Q: The target is a DUF736 domain-containing protein from Hyphomicrobiales: MATIGSFTATDNGFTGTIKTLNLYIKAKIVRSQRTSKGAPDFRVLTGDVEIGVGWQRQALDREHAYISVKLDDPSFRAPIYATLAPAQGDDELQLIWSRTLRRQGR

The starting antibody Fv, numbered sequentially along each chain (HC and LC), is: VH: EVQLVESGGGLVQPKGSLKLSCAASGFPLKNASMNWVRQAPGKGLEWVARILKNPLETVTYYADSVKDRFTISRDDSQSMLYLQMNNLKTEDTAMYYCVRTKESYWGQGTSVTVSS VL: DIQMTQSPASLSASVGETVTITCRASGNIDDGLAWFQQKQGKSPQLLVYNADTLVDGVPSRFSGSGSGTQYSLKINSLQPEDFGSYYCQHHDVESDTFGGGTKLEIK

Modelled complex:
């Protein structure tokens, strides 16, 4: 797993930087209204371009709520999955990438 | 070792108020997702309220049945969780449990009776 | 809001039998489902979370299954200590919803 971003809160979400070997972008994570129960809670933007979405999660095996992030753009060879969660500092979130895809439920 | 001990229950008249407390130990309360869940006598479980960091700011959520009447809060320095209950109704009569979301850790409950 | 419909409301069975309790969600809950056991006069205890993950220390005769809107708790080889009430729970960040419960009585 690797940290690929750092974000801070804003009035309508989060702002920060995503940095990988092939990405170095400023990004905003903006709250959105759900249209259905499973719809994303957030959009991930760089400028006017939507490059991903996020879901607000709270699992029974974790203390903190977190945001499950999927980055997907035609320029990507595959979707990038990450978790946005509190860091050791009080005001910073880290975007943590994982190569391992989530197992299907059950 | 996690412990949750509820207190503050009792007999109260309709339209009255009562404040429940939950002493928490064995984990940092400030980072925890905490809940109140109630069970009316002989009835099932009903979730009441939650307080958590999401992910950086403290937020609260309420069941529709108690919204605008109940307030969940906590004092992280004292490791105390609270439920302020206002404008109480007879249907609020229940055992009230303090519950940590992580691993679903339940206290033993405190009894509230709303009766004339 | 998601509604949870649990069935049956009550169930009688003999020791050694296998029983199944079901919960139906009013919409897809993506395995965000837990099962609890409550013995008379006690607080509920978590048995299963994420639909099929058994809590450490819970006997292996308990198992959870299901996906989407349909979920089940199965108890193989029922023991006398298994009597009591069982609840399913949908857990979401903004709310929890419990099923109506199943009272399991041992014949």
């Amino acid at each position: 797993m690797a940290t690929i971003g750092s974000f801070t809160a804003t009035d309508n979400g989060f702002t920060g930087t995503i940095k990988t070997l092939n990405l170095y972008i400023k990004a905003k994570i903006v709250r959105s209204q759900r249209t259905s129960k499973g719809a994303p809670d957030f959009r991930v933007l760089t400028g006017d371009v939507e490059i991903g979405v996020g879901w607000q999660r709270q699992a029974l095996d974790r203390e903190h709520a977190y945001i499950s992030v999927k980055l997907d753009d035609p320029s990507f060879r595959a979707p990038i999955y990450a978790t946005l969660a509190p860091a050791q500092g009080d005001d910073e979130l880290q975007l943590i990438w994982s190569r391992t895809l989530r197992r299907q439920g059950r | 070792e996690v412990q949750l001990v509820e207190s503050g229950g009792g007999l109260v008249q309709p339209k009255g108020s009562l404040k429940l407390s939950c002493a928490a130990s064995g984990f940092p309360l400030k980072n925890a997702s905490m809940n109140w869940v109630r069970q009316a006598p002989g009835k099932g479980l009903e979730w009441v309220a939650r307080i958590l960091k999401n992910p950086l700011e403290t937020v609260t959520y309420y069941a529709d049945s108690v919204k605008d009447r109940f307030t969940i809060s906590r004092d992280d320095s004292q490791s105390m969780l609270y439920l302020q209950m206002n404008n109480l109704k007879t249907e609020d009569t229940a055992m009230y449990y303090c519950v940590r979301t992580k691993e679903s850790y339940w206290g033993q409950g405190t009894s509230v009776t709303v009766s004339s | 809001d998601i509604q949870m419909t649990q069935s049956p409301a009550s169930l009688s069975a003999s020791v050694g039998e296998t029983v199944t309790i079901t919960c139906r969600a009013s919409g897809n809950i993506d395995d965000g489902l837990a099962w609890f056991q409550q013995k008379q006069g006690k607080s509920p205890q978590l048995l299963v979370y994420n639909a099929d993950t058994l809590v450490d220390g819970v006997p292996s005769r308990f198992s959870g299954s299901g996906s989407g809107t349909q979920y089940s708790l199965k108890i193989n080889s029922l023991q006398p200590e298994d009597f009591g009430s069982y609840y399913c729970q949908h857990h979401d960040v903004e709310s929890d919803t419990f099923g109506g419960g199943t009272k399991l009585e041992i014949k």

A: All structures and binding effects here are model predictions, not experimental findings.

Q: Does HC P55L reduce the binder's affinity for the target?

A: No, predicted affinity increases, and this mutant becomes the incumbent. In CDR-H2, Pro55 touches the target's Phe14, Pro86 and Leu93. Leucine keeps those and adds Ala65, Tyr66, Ile67 and Leu84. Filling this hydrophobic patch probably outweighs the loss of HC Asn54's hydrogen bond to target Gln56.

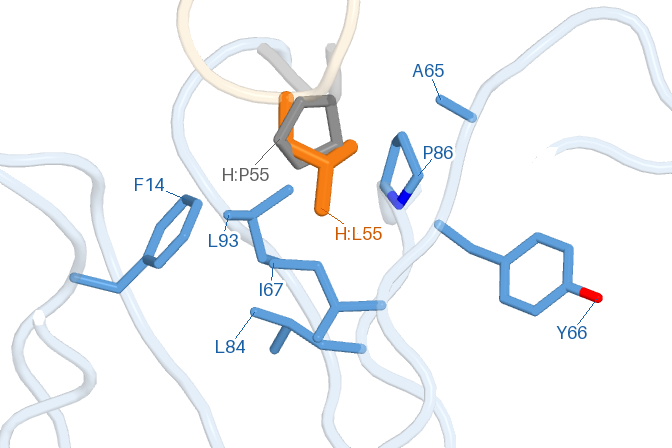
HC P55L beside target Phe14, Tyr66, Ile67, Leu84, Pro86 and Leu93, with the old side chain gray, the new one orange and the target blue. The close-ups each come from a single predicted structure, whose polar contacts are dashed; the discussion ignores those that don't recur across predictions.

Q: Categorise HC S33H: affinity-enhancing, affinity-reducing, or affinity-neutral.

A: Affinity-reducing, by prediction. Ser33 in CDR-H1 hydrogen-bonds to target Gln58. Histidine trades that for contact with Gln58, Leu60 and Glu63 and a backbone hydrogen bond with Glu63. Its bulk may unsettle the fit, since HC Leu55 loses target Leu84.

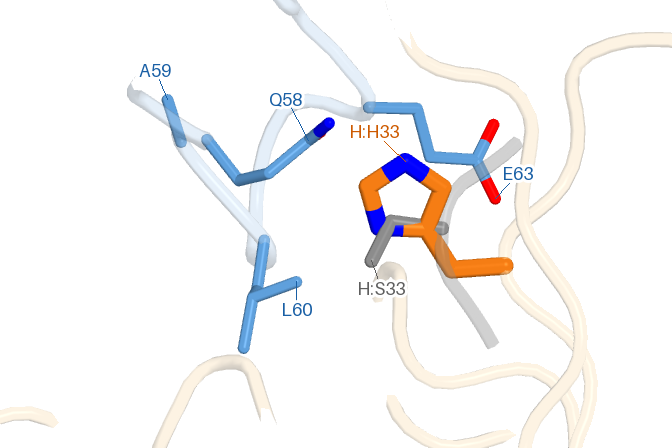
HC S33H with target Gln58, Leu60 and Glu63.

Q: Is binding impaired by HC K102N?

A: Yes, predicted binding is severely impaired. Lys102 in CDR-H3 lies against target Arg62 and Glu63, and the shorter, neutral asparagine may not replace it. The mutant has no reliable modelled pose, so its contacts are unknown.

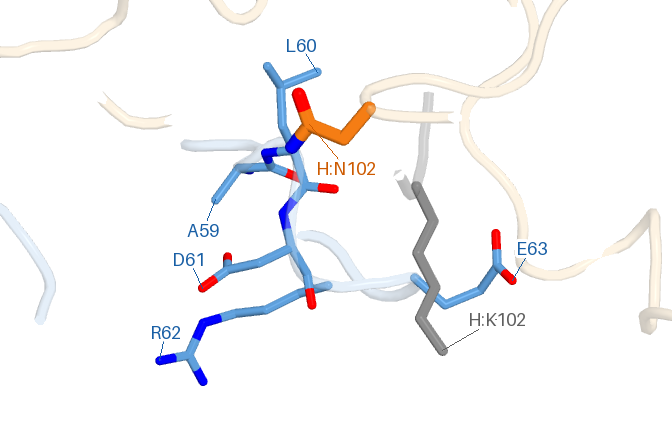
HC K102N overlaid on the earlier design's pose, near target Arg62 and Glu63.

Q: After HC L55F, does the binder bind the target more or less avidly?

A: Less avidly, the model suggests. Phenylalanine retains most of the hydrophobic patch but loses target Leu84 and Pro86, and the bond from HC Ser33 to target Gln58 disappears. The rigid ring probably fits less well than leucine.

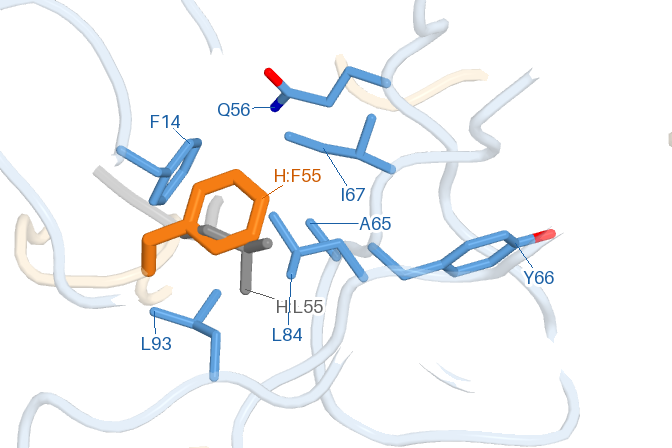
HC L55F with target Phe14, Tyr66, Ile67, Leu84 and Leu93.

Q: Tell me whether LC D30G leaves the binder binding better or worse than the incumbent.

A: Better, as computed, so it joins HC P55L in the incumbent. Asp30 in CDR-L1 rests on target Gln104, whereas glycine only grazes Arg103, Gln104 and Gly105. LC Asp52 switches its salt bridge from target Arg106 to Arg103. Removing the side chain may let the target's tail settle, though the contacts alone don't explain the gain.

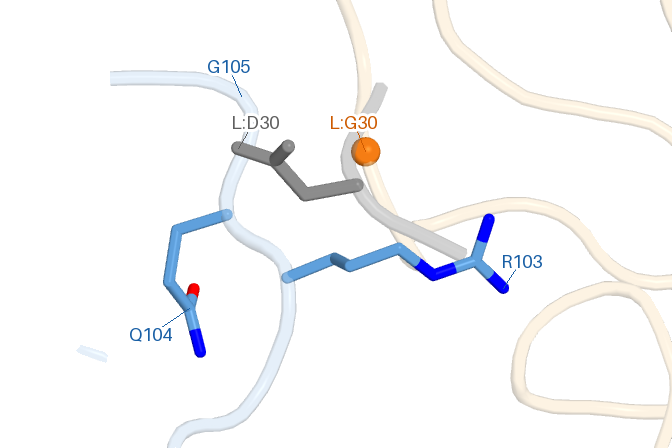
LC D30G with target Arg103, Gln104 and Gly105.

Q: Would swapping the incumbent for the LC I29V mutant improve our hit?

A: No, it is predicted to be a lateral change, and the incumbent stays. Both side chains merely brush target Gly105, so trimming one carbon probably matters little.

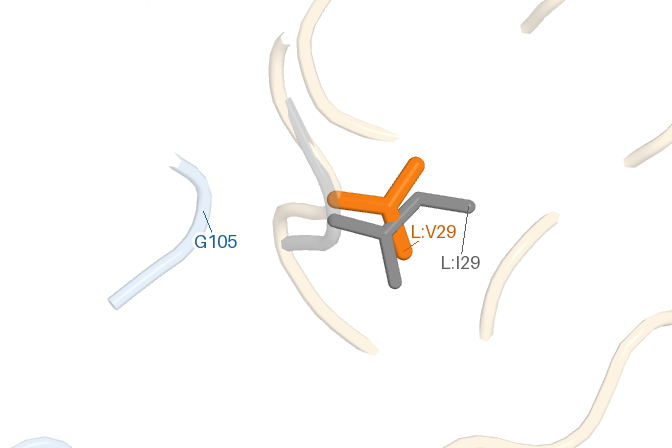
LC I29V near target Gly105.

Q: Does LC D31E reduce affinity for the target?

A: Yes, computed affinity decreases. Asp31 in CDR-L1 forms a salt bridge with target Arg102 and touches Arg103. Glutamate keeps only the latter contact, and LC Asp52 loses its bridge to Arg103. The charge is unchanged, so the extra length probably misplaces the carboxylate.

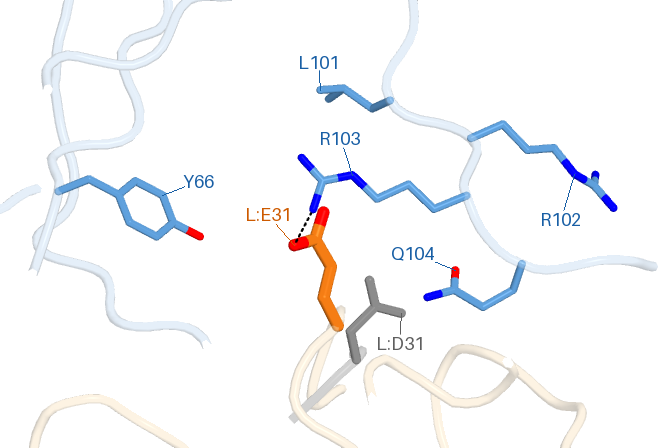
LC D31E with target Arg102 and Arg103.

Q: Is LC D52E affinity-enhancing, affinity-reducing, or affinity-neutral?

A: Affinity-neutral in the model, and it is not kept. This CDR-L2 residue goes from a salt bridge with target Arg103 to a glancing contact, while LC Asp31 gains packing against target Arg102. Either that compensates or the bridge contributes little.

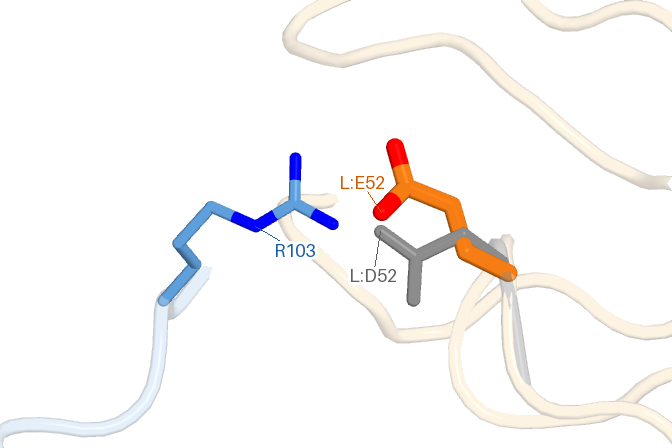
LC D52E with target Arg103.

Q: Is binding impaired by HC L56K?

A: Yes, sharply, according to the prediction. Leu56 in CDR-H2 covers target Ala9, Gly13 and Phe14. Lysine leaves them to pair with target Asp91. HC Leu55 also loses target Tyr66 and Leu84, and HC Glu57 loses its bridge to target Arg31. One new charge pair apparently cannot repay those losses.

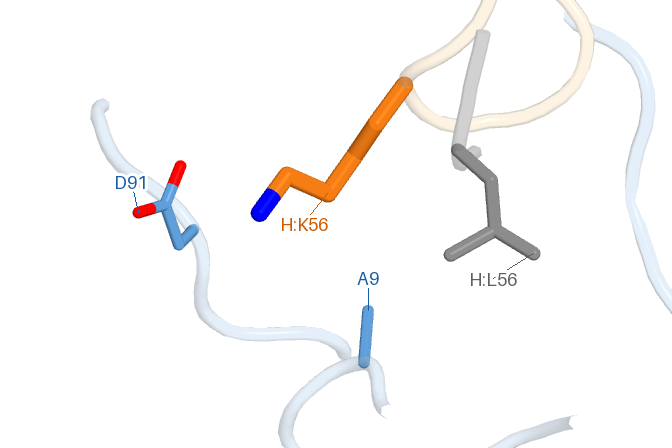
HC L56K with target Ala9 and Asp91, the old binder overlaid on the new pose.

Q: With HC S33P, does the binder bind more or less avidly?

A: Far less avidly, the model indicates. Proline touches target Gln58 but, like histidine, loses serine's hydrogen bond to it. Target Glu63 also changes salt-bridge partner from HC Arg100 to HC Lys102. Both substitutions suggest that a small hydroxyl suits this spot, and proline may also strain the backbone.

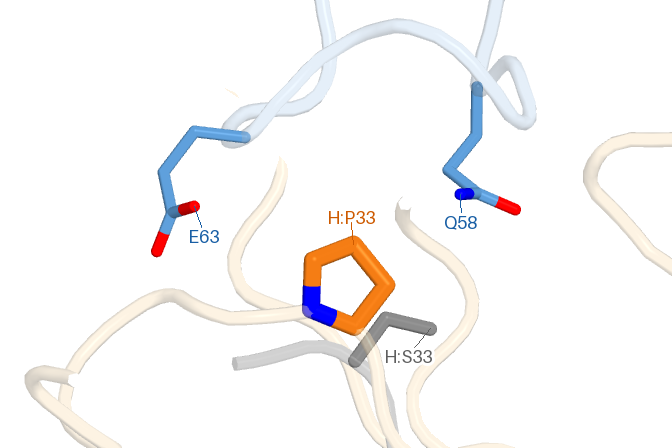
HC S33P with target Gln58 and Glu63.

Q: Does LC N50Y leave binding better or worse than the incumbent's?

A: Much worse, by prediction. Asn50 in CDR-L2 hydrogen-bonds to target Arg102. Tyrosine instead contacts target Ala59 and Asp61, hydrogen-bonding to the latter. As with LC D31E, losing a polar link to Arg102 seems costly.

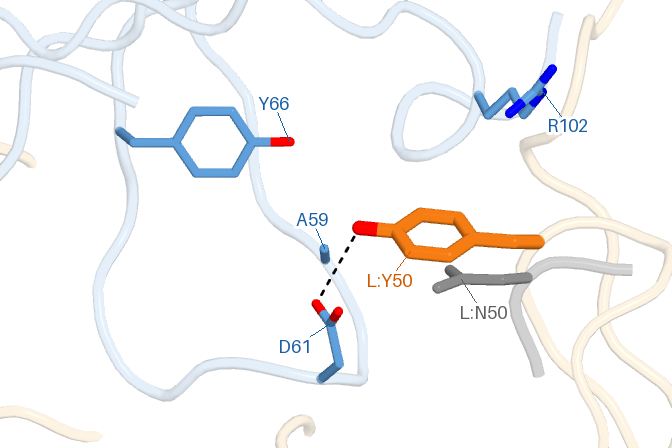
LC N50Y with target Ala59, Asp61 and Arg102.

Q: Would swapping the incumbent for the HC K102W mutant improve our hit?

A: No, it is a large predicted setback. As with asparagine, no trustworthy pose emerges. With both a smaller and a larger neutral residue faring badly, lysine's charge or flexible reach probably matters beside target Arg62 and Glu63.

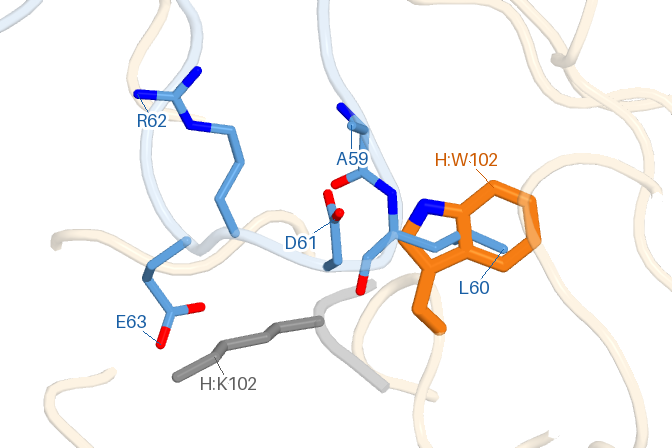
HC K102W overlaid on the earlier design's pose, near target Arg62 and Glu63.

Q: Does LC Y49F reduce affinity for the target?

A: No, predicted affinity seems steady, and the incumbent stays. Either ring at this framework position sits against target Leu60 and Asp61, so the hydroxyl appears dispensable.

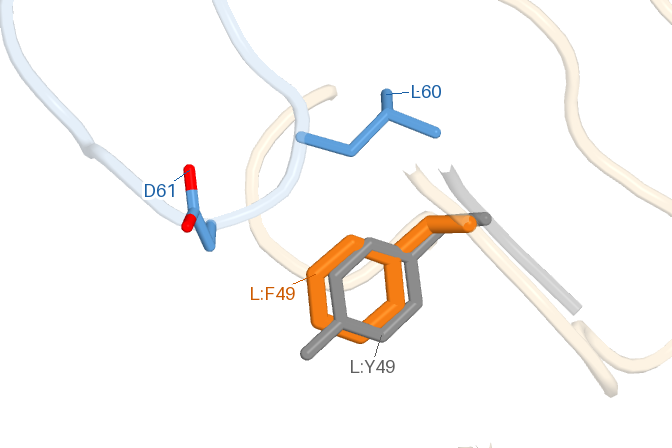
LC Y49F with target Leu60 and Asp61.

Q: Categorise HC T101W by its effect on affinity.

A: Strongly affinity-reducing, as modelled. Thr101 in CDR-H3 nestles against target Gln58, while tryptophan contacts Leu60 instead. HC Ser33 gains contacts with target Glu63, but HC Leu55 loses target Tyr66 and HC Leu56 loses Gly13 and Phe14. The big ring probably shifts the binder on the hydrophobic patch.

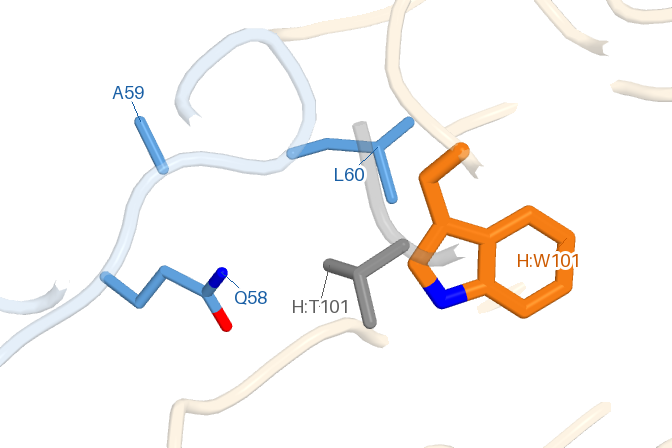
HC T101W with target Gln58 and Leu60.

Q: Is binding impaired by HC L55V?

A: Yes, it is predicted to be impaired. Valine keeps target Phe14, Tyr66, Ile67 and Leu93 but loses Leu84 and Pro86. Of the four residues tried here, only leucine reaches both, suggesting that shape matters as well as hydrophobicity.

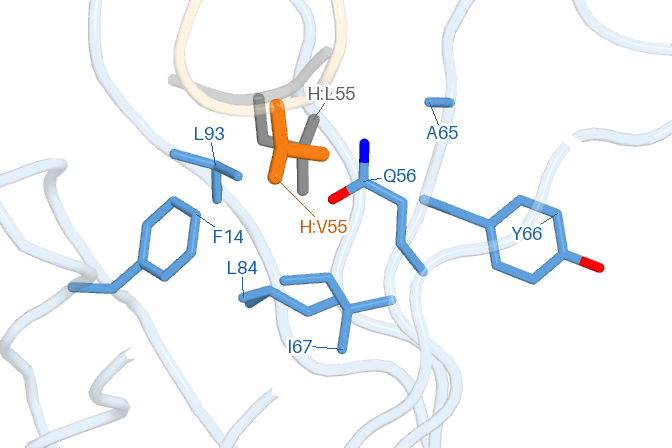
HC L55V with target Phe14, Tyr66, Ile67, Leu84 and Leu93.

Q: Which design is best overall?

A: The one carrying HC P55L + LC D30G, which has a confidently modelled interface and is predicted to bind far better than the start: VH: EVQLVESGGGLVQPKGSLKLSCAASGFPLKNASMNWVRQAPGKGLEWVARILKNLLETVTYYADSVKDRFTISRDDSQSMLYLQMNNLKTEDTAMYYCVRTKESYWGQGTSVTVSS VL: DIQMTQSPASLSASVGETVTITCRASGNIGDGLAWFQQKQGKSPQLLVYNADTLVDGVPSRFSGSGSGTQYSLKINSLQPEDFGSYYCQHHDVESDTFGGGTKLEIK

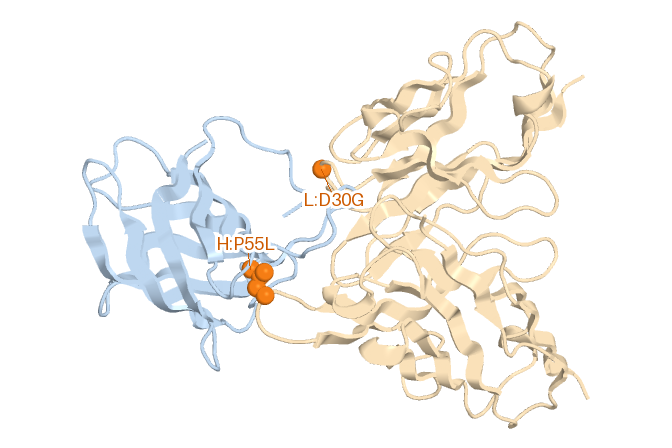
The final complex, target pale blue and binder pale orange, with the changed side chains as orange spheres.

Q: What does this target want from a binder?

A: The predictions favor leucines at HC 55 and 56, covering the hydrophobic patch around target Phe14. Along the target's loop from Gln58 to Glu63, they favor a small hydrogen-bonding HC Ser33, a compact HC Thr101 and a long, positive HC Lys102, with either aromatic ring tried at LC 49. At the arginine-rich tail, they favor short polar partners for target Arg102, namely LC Asp31 and Asn50, with glycine at LC 30. LC 29 and 52 tolerate conservative changes.

They disfavor a charge at HC 56, added bulk at HC 33, HC 101 or LC 50, proline at HC 33, and neutral replacements for HC Lys102. Even conservative edits can cost predicted affinity when they give up target Leu84 and Pro86 or the salt bridge to Arg102.